# Side-chain substitutions in a minibinder for beta-D-galactosidase

The starting design is a 64-residue minibinder with three helices, directed at a beta-D-galactosidase from Selenomonadaceae. All structures and binding changes here are computed predictions, not observations.

Target sequence: MVLGKIKEVSSGFTKFPEAIRKALFFLAEHNFNEMKDGTYPIDGKNSYAILQRYTTRLPESGKPEAHRQYVDIQYMVRGQEELGWCPLNPELIEVAPYDIDKDIVFYERLVPGSSVVLDEGTFAVLYPADVHRPCGSLDGKLAPVTKVVVKIAVDYIK

Starting design: KKHLDLSGMNEDEQLRYAVKQFSKELYAKVGPDIPVPVEEFYAEAEKFFDENDVSFEAYLKFIQ

Folding the sequences together gives this model.
Amino acid sequence: MVLGKIKEVSSGFTKFPEAIRKALFFLAEHNFNEMKDGTYPIDGKNSYAILQRYTTRLPESGKPEAHRQYVDIQYMVRGQEELGWCPLNPELIEVAPYDIDKDIVFYERLVPGSSVVLDEGTFAVLYPADVHRPCGSLDGKLAPVTKVVVKIAVDYIK
Amino acid sequence: KKHLDLSGMNEDEQLRYAVKQFSKELYAKVGPDIPVPVEEFYAEAEKFFDENDVSFEAYLKFIQ
């Protein structure tokens, strides 16, 4: 998992593959507060952005998840949420088999459990080995957020 | 339909308990992979809090 601030993406401190840099520049160039929820192309079929407005949930109301075909960039436009995380490991218990059509597998719990706060302007790059529990509330506050999730096909990342 | 037992709780405890129960019921219906849109969430929250005699206005202040 790589955490960063969108305002610092041009600084060059963190080296990203070209596909990821292109997506981060897309995030930096748009005013998502003025845009409707929906899906926006970035680079044909290889990368796209999903703009969502939802309320956070208690962390225990979600299940940890992972993806195999896509890398996520989760970018907080407005509000804040808890992002639970652990590396993919053999102690994880699958809730159900991997769903190839949705590119998702769910786990019972994080092992070990860590968390970070995604606040306004923060992004997290989540590779297939990054098990994550998104949409978590802070301090029991079920509050609105505006988030963009970028999906980048793993085969597109060089 | 009123199901929460709020007895023995102060206002803050009642609010936190009601929020926790609301979240459990909401996400039991929608599952873990579907975020709830803001407008739908507020409509369901208002209904749940009214049914359990918990102030929806107090809830809105709580999340600010």

The binder lies across strands, loops and a short helical stretch of the target. From binder helix 1, V19 touches target L142, K20 and S23 meet target L58, and Y27 rests against target R57 and S61. In the following loop, the backbone of P32 hydrogen-bonds to target R57, D33 forms a salt bridge with target K102, and V36 pairs its backbone with that of target T55. Helix 2 sets V38 and F41 against the target's strands, while Y59, F62 and I63 of helix 3 follow the target loop from G140 to A143.

Each variant carries substitutions in the binder and is compared with the working design, the best one so far.

## 1. R16P

R16, in helix 1, only grazes target D139. With R16P introduced, the predicted affinity of the binder for the target falls sharply. No reliable bound arrangement emerges. Proline lacks the amide hydrogen that a helix needs, so a disturbed helix is a likelier cause than the loss of so faint a contact.

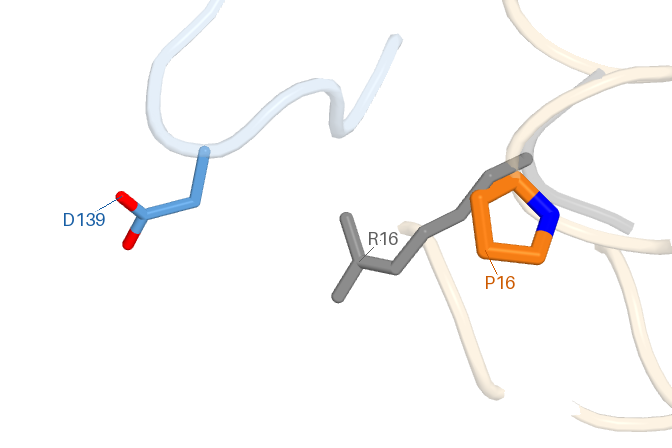
R16P laid onto the earlier pose near target D139, with the old side chain gray, the new one orange and target residues blue. These views use one predicted model apiece and draw its polar contacts as dashes; the text follows the consensus of the predictions, so the two can differ.

## 2. K24S, P35M and F62Q

K24 in helix 1 has no steady partner, P35 in the loop touches target Y54, and F62 in helix 3 covers target G140 and K141. For this binder, the combination is predicted to be about binding-neutral, and it is not kept. S24 brushes target S61, M35 adds target C135, and Q62 keeps only target K141. Small gains and losses may cancel.

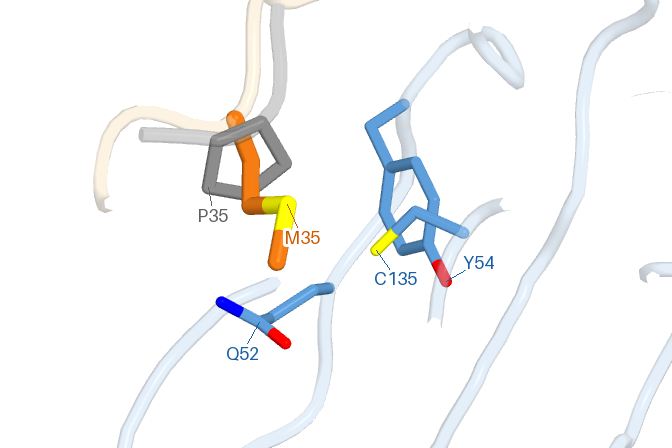
P35M beside target Q52, Y54 and C135.

## 3. Y27T

Y27 of helix 1 lies against target R57 and S61. Y27T is expected to disfavor complex formation strongly. The binder can no longer be placed with confidence. Threonine is probably too short to cover the surface the ring covered, and its branched side chain is also less suited to a helix.

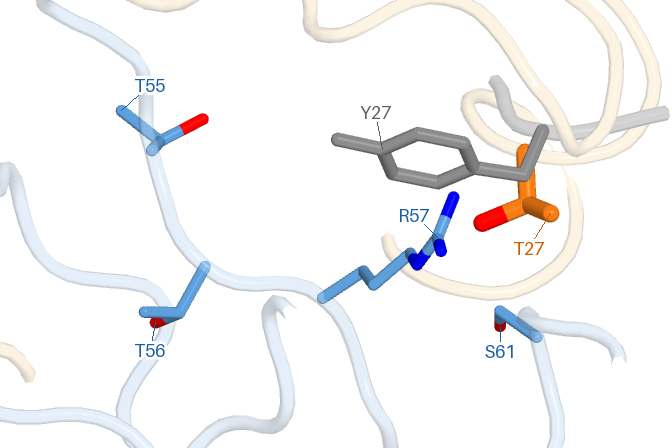
Y27T laid onto the earlier pose, with target T55, T56, R57 and S61.

## 4. D33N

Loop residue D33 pairs with target K102 and leans on target F106. With D33N, computed affinity roughly holds, and the working design keeps aspartate. The salt bridge goes, but N33 hydrogen-bonds to target R57, E65 and the backbone of K63 while still touching F106. These new polar contacts plausibly compensate for the lost charge pair.

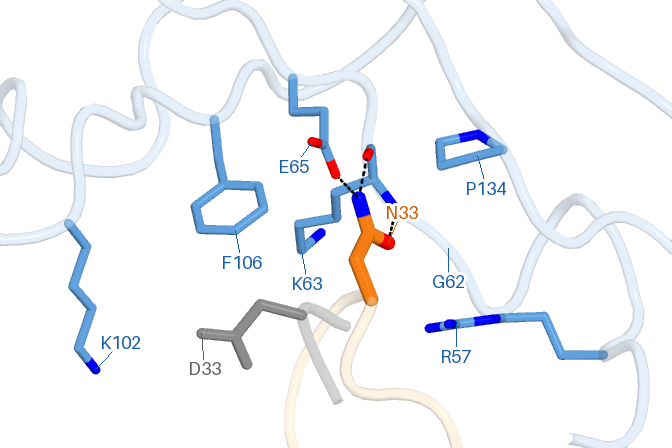
D33N among target R57, K63, E65, K102 and F106.

## 5. R16K, F41Y and F62W

R16 skims target D139, F41 in helix 2 contacts target T55 and L142, and F62 covers target G140 and K141. With all three substitutions introduced, predicted affinity falls. There is no dependable model of the complex to inspect, and this variant alone cannot show which substitution is responsible.

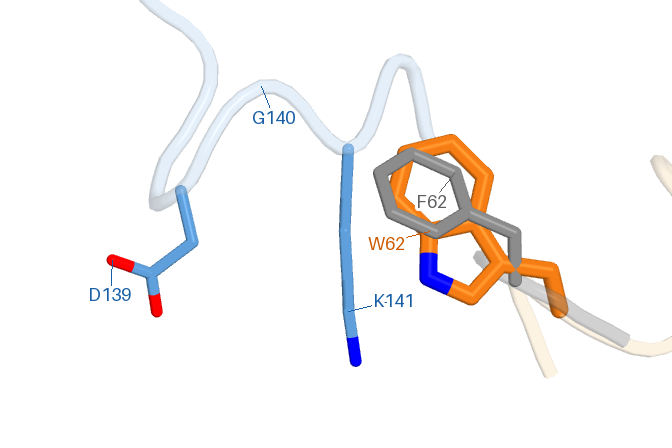
F62W near target D139, G140 and K141.

## 6. F62W

Here only F62, the helix 3 ring over target G140 and K141, is replaced. For this binder, F62W is predicted to help binding, and it enters the working design. W62 touches the same residues, and the larger ring may cover this loop more fully. Elsewhere, binder V38 gains a backbone hydrogen bond with target R53, while binder S23 loses its bond to target S61. The previous variant's loss now points toward R16K, F41Y or an effect of the combination.

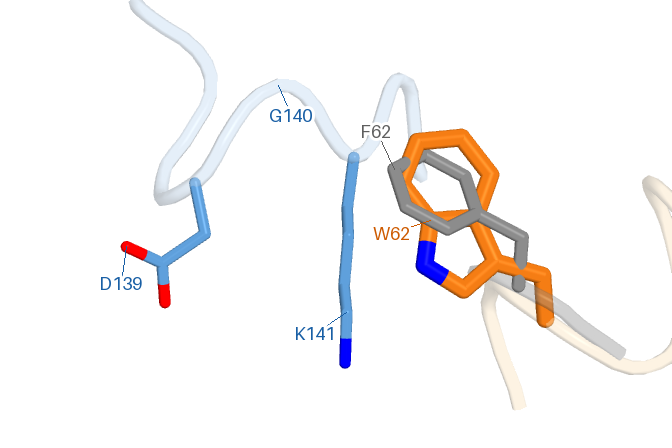
F62W as a single substitution, with target D139, G140 and K141.

## 7. P37D

P37, in the loop just before helix 2, lightly touches target R53 and Y54. In the model, P37D disfavors complex formation, so proline stays. D37 merely grazes target R53, forming no salt bridge, and the backbone bond between binder V38 and that arginine disappears. Proline's rigidity may help align this segment with the target strand.

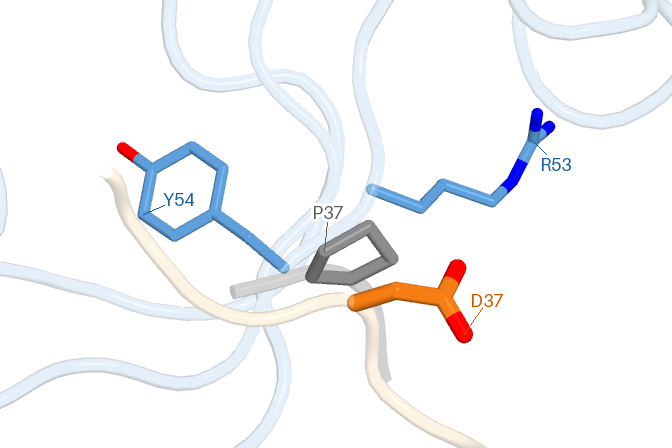
P37D next to target R53 and Y54.

## 8. Y42F

Y42 in helix 2 makes only glancing contact with target T55 and P144. As a result of Y42F, predicted affinity increases, and the substitution is carried forward. F42 settles against target P144, suggesting that the ring fits this nonpolar surface better without its hydroxyl. Distant changes may contribute too: binder R16 gains a salt bridge with target D139, and binder S23 again bonds to target S61.

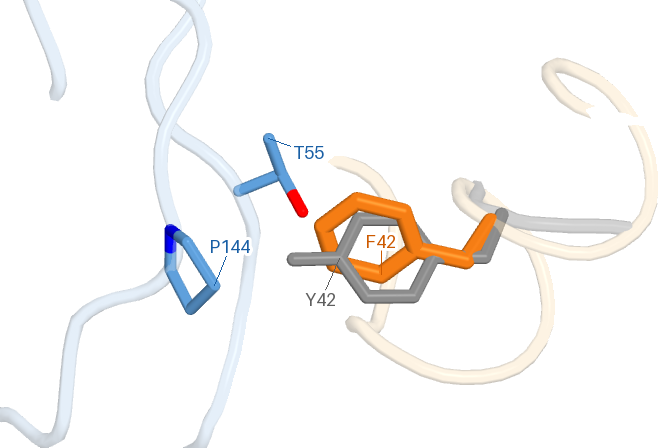
Y42F with target T55 and P144.

## 9. R16H, Y27F and F41G

R16 now holds target D139 through a salt bridge and a hydrogen bond, Y27 meets target R57 and S61, and F41 meets target T55 and L142. With these substitutions introduced, modelled affinity falls steeply. No convincing placement is found. Glycine removes a whole ring and tends to loosen a helix, making F41G a reasonable suspect, though its effect is not isolated.

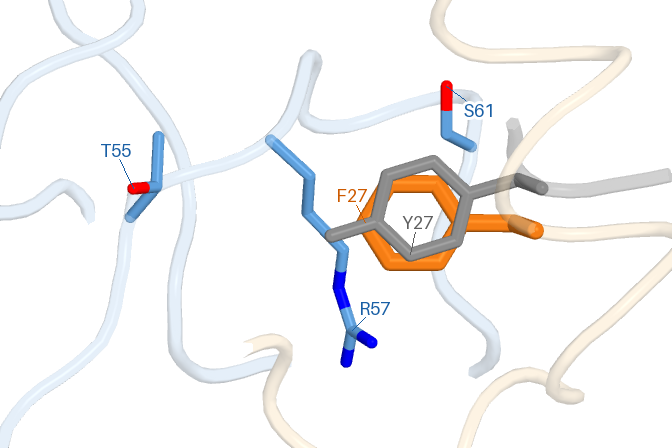
Y27F beside target T55, R57 and S61.

## 10. F41L

F41 reaches from helix 2 to both target T55, on a strand, and target L142, on a loop. For this binder, F41L is predicted to hinder binding severely. The bound position becomes uncertain. Since leucine is also hydrophobic, the site appears to need something more specific, probably the reach and flat shape of phenylalanine.

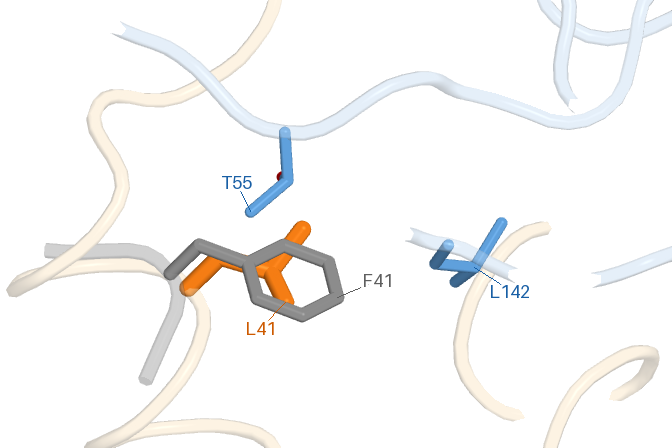
F41L with target T55 and L142.

## 11. Y27F, P32L and I63Y

Y27 rests on target R57 and S61, the backbone of P32 bonds to target R57, and I63 in helix 3 touches target K141 and A143. Together the substitutions are expected to disfavor complex formation greatly. Without a trustworthy structure, contacts cannot explain the result. Y27F has now appeared in two poor variants but never alone, so the value of its missing hydroxyl stays unresolved.

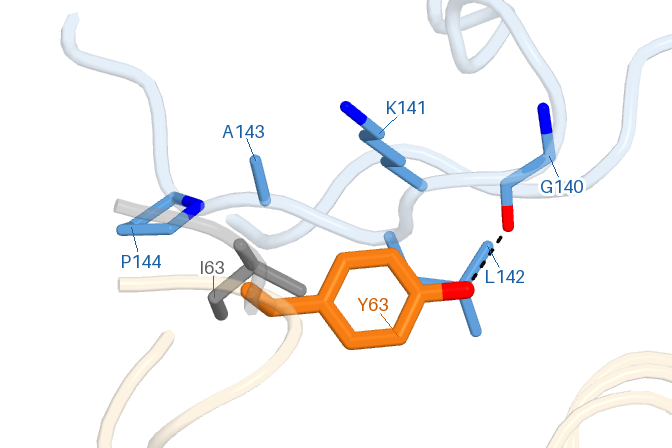
I63Y along the target stretch from G140 to P144.

## 12. V19M, P35Y and V36Q

V19 in helix 1 touches target L142. In the loop, P35 lies on target Y54 and C135, and V36 pairs with the backbone of target T55. As a result of these substitutions, computed affinity decreases sharply. All those contacts survive, and Y35 adds target Q52. However, binder V38 loses its hold on target R53, and binder S23 its bond to target S61. The bulkier side chains may push neighboring segments out of position.

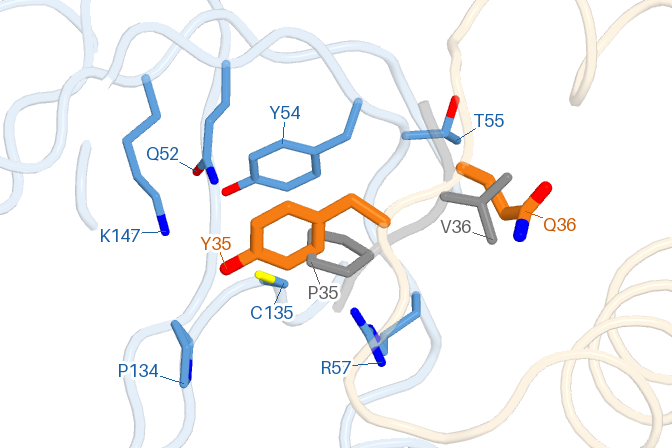
P35Y and V36Q with target Q52, Y54, T55 and C135.

## 13. R16M, P32F and V38L

R16 pairs with target D139, P32 bonds through its backbone to target R57, and V38 in helix 2 sits among target R53, Y54 and P144. With the three substitutions introduced, predicted affinity rises greatly, and all join the working design.

F32 keeps the backbone bond and spreads its ring over target G62, K63 and F106. L38 retains valine's contacts and extends to target T55. M16 only brushes target D139 and G140. Broader nonpolar contact plausibly outweighs the lost salt bridge and the hydrogen bonds lost at binder S23 and V36, although no single substitution can be credited.

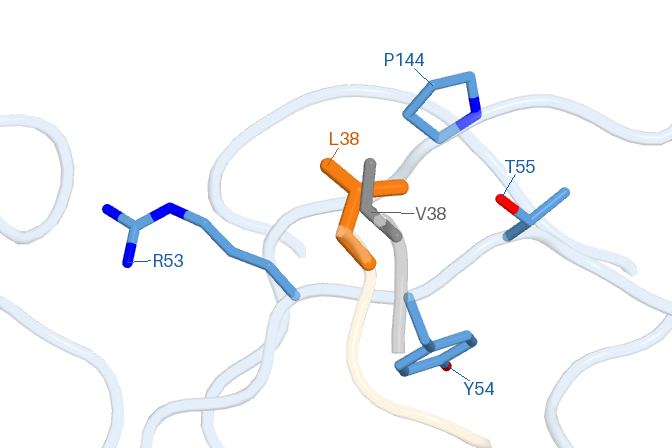
V38L among target R53, Y54, T55 and P144.

## 14. V19L, K20E and D33Y

In helix 1, V19 touches target L142 and K20 lies along target L58 and G140, while loop residue D33 engages target K102 and F106. For this binder, the set is predicted to hinder binding badly. L19 keeps its contact, but E20 loses lysine's contacts and sits near the like charge of target E60. Y33 retains target F106 without the salt bridge. Poorer electrostatics is a likely cause, and Y33, unlike the earlier N33, supplies no replacement hydrogen bonds.

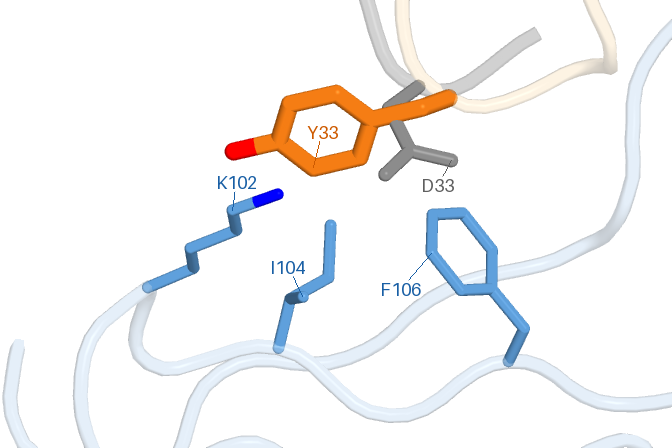
D33Y near target K102, I104 and F106.

## 15. K20M, L38Y and I63E

K20 contacts target L58 and G140, L38 nestles among target R53, Y54, T55 and P144, and I63 covers target A143 and P144. The prediction is that these substitutions strongly disfavor complex formation. No well-defined complex results. Tyrosine may be too large for leucine's place, and glutamate would bring a charge to a nonpolar patch, but neither idea is tested separately.

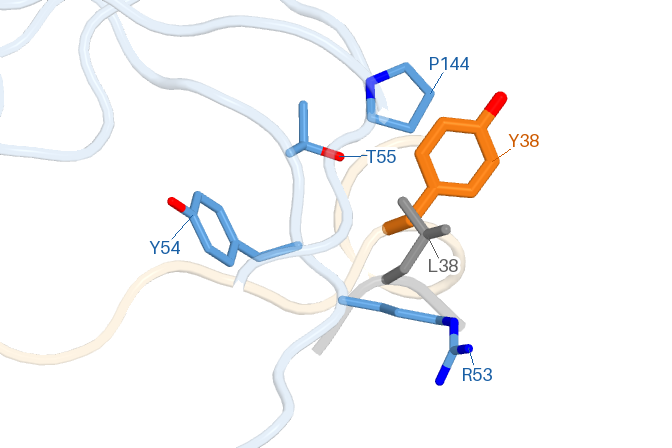
L38Y with target R53, Y54, T55 and P144.

## 16. F41H

In the current working design, F41 presses against target T55. As a result of F41H, modelled affinity decreases steeply. H41 still touches that threonine, but contacts shift elsewhere: binder S23 regains target L58 and S61, while binder Y59 loses its hydrogen bond to target L142 and binder I63 leaves target P144. The smaller, more polar ring may alter how the helices sit, so aromatic character alone seems insufficient.

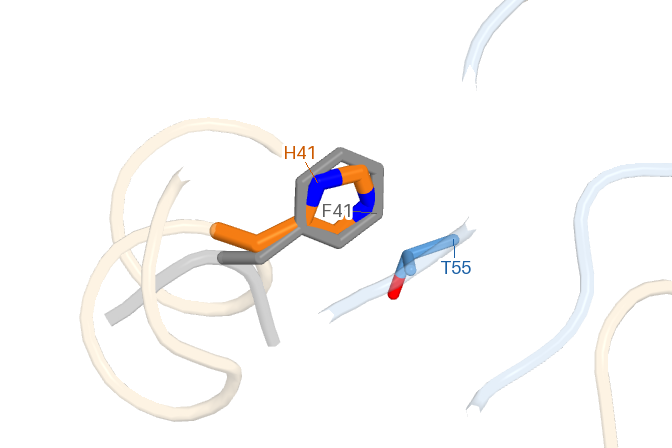
F41H beside target T55.

## 17. D33W, F41Q and F42M

D33 engages target K102 and F106, F41 rests on target T55, and F42 now only skims target T55 and P144. With these substitutions introduced, expected affinity falls far below that of the working design. The binder's placement is unresolved. Tryptophan cannot make the salt bridge, and helix 2 loses adjacent rings. The single substitutions at position 41 suggest that F41Q contributes.

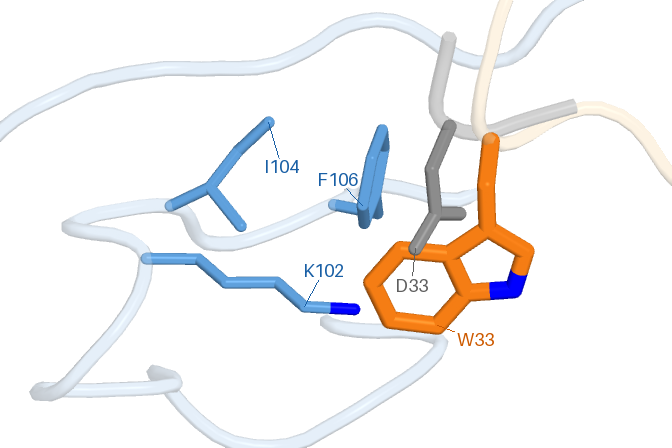
D33W with target K102, I104 and F106.

## 18. S23Q, F32E and L38V

S23 in helix 1 lightly touches target R57, S61 and L142, F32 covers target G62, K63 and F106, and L38 contacts target R53 to T55 and P144. For this binder, the combination is computed to hinder binding greatly.

Q23 gains hydrogen bonds to target S61 and the backbone of target L58. However, E32 loses the ring's contacts, V38 loses target T55 and the backbone bond to target R53, and binder D33 loses its salt bridge. The added polar contacts apparently cannot make up for these losses.

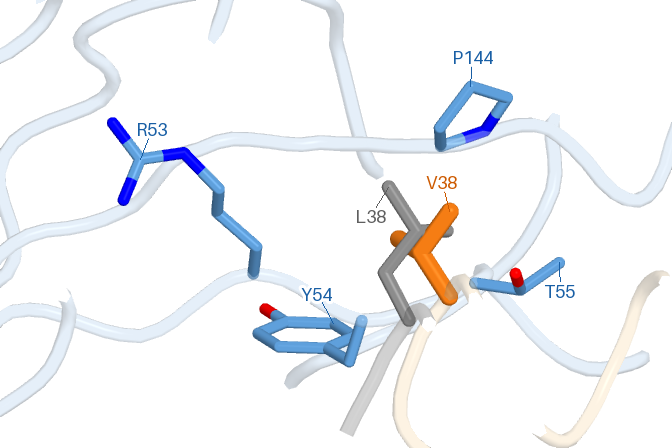
L38V among target R53, Y54, T55 and P144.

## The final design and what the target wants

The best design overall is variant 13, which carries R16M, P32F, V38L, Y42F and F62W. It is predicted to bind far better than the starting design, and its interface is modelled with confidence.

Final design: KKHLDLSGMNEDEQLMYAVKQFSKELYAKVGFDIPVPLEEFFAEAEKFFDENDVSFEAYLKWIQ

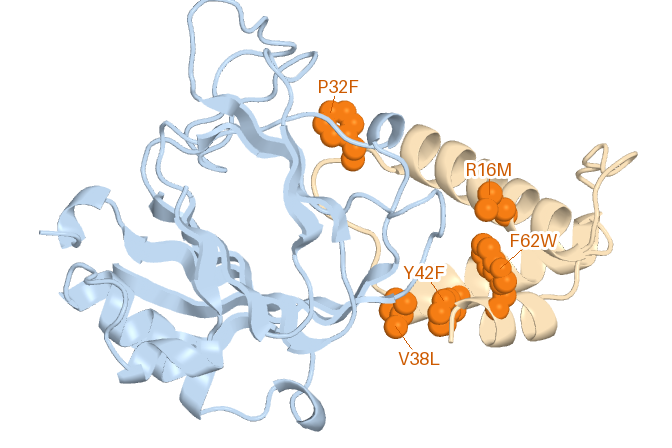
The final complex, with the target pale blue, the binder pale orange and side chains that differ from the start as orange spheres.

The predictions favor well-fitted nonpolar side chains against the target's strands. Binder position 41 is the clearest case, where phenylalanine does far better than leucine or histidine. Phenylalanine is also preferred to tyrosine at 42, and tryptophan to phenylalanine at 62, beside target K141. Leucine at 38 and phenylalanine at 32, facing target Y54 and F106 respectively, are favored as a group with methionine at 16. At 27, tyrosine against target R57 and S61 is much preferred to threonine.

Among the polar positions, binder 33 accepts either aspartate paired with target K102 or asparagine with its own hydrogen bonds. Lysine at 20 appears more suitable than an acid near target E60, though that evidence comes from a combined variant.

The predictions argue against proline at binder position 16 within helix 1, aspartate in place of the proline at 37, and smaller side chains at 27 or 41. They also caution against adding local contacts at the expense of the backbone pairing between binder position 38 and target R53.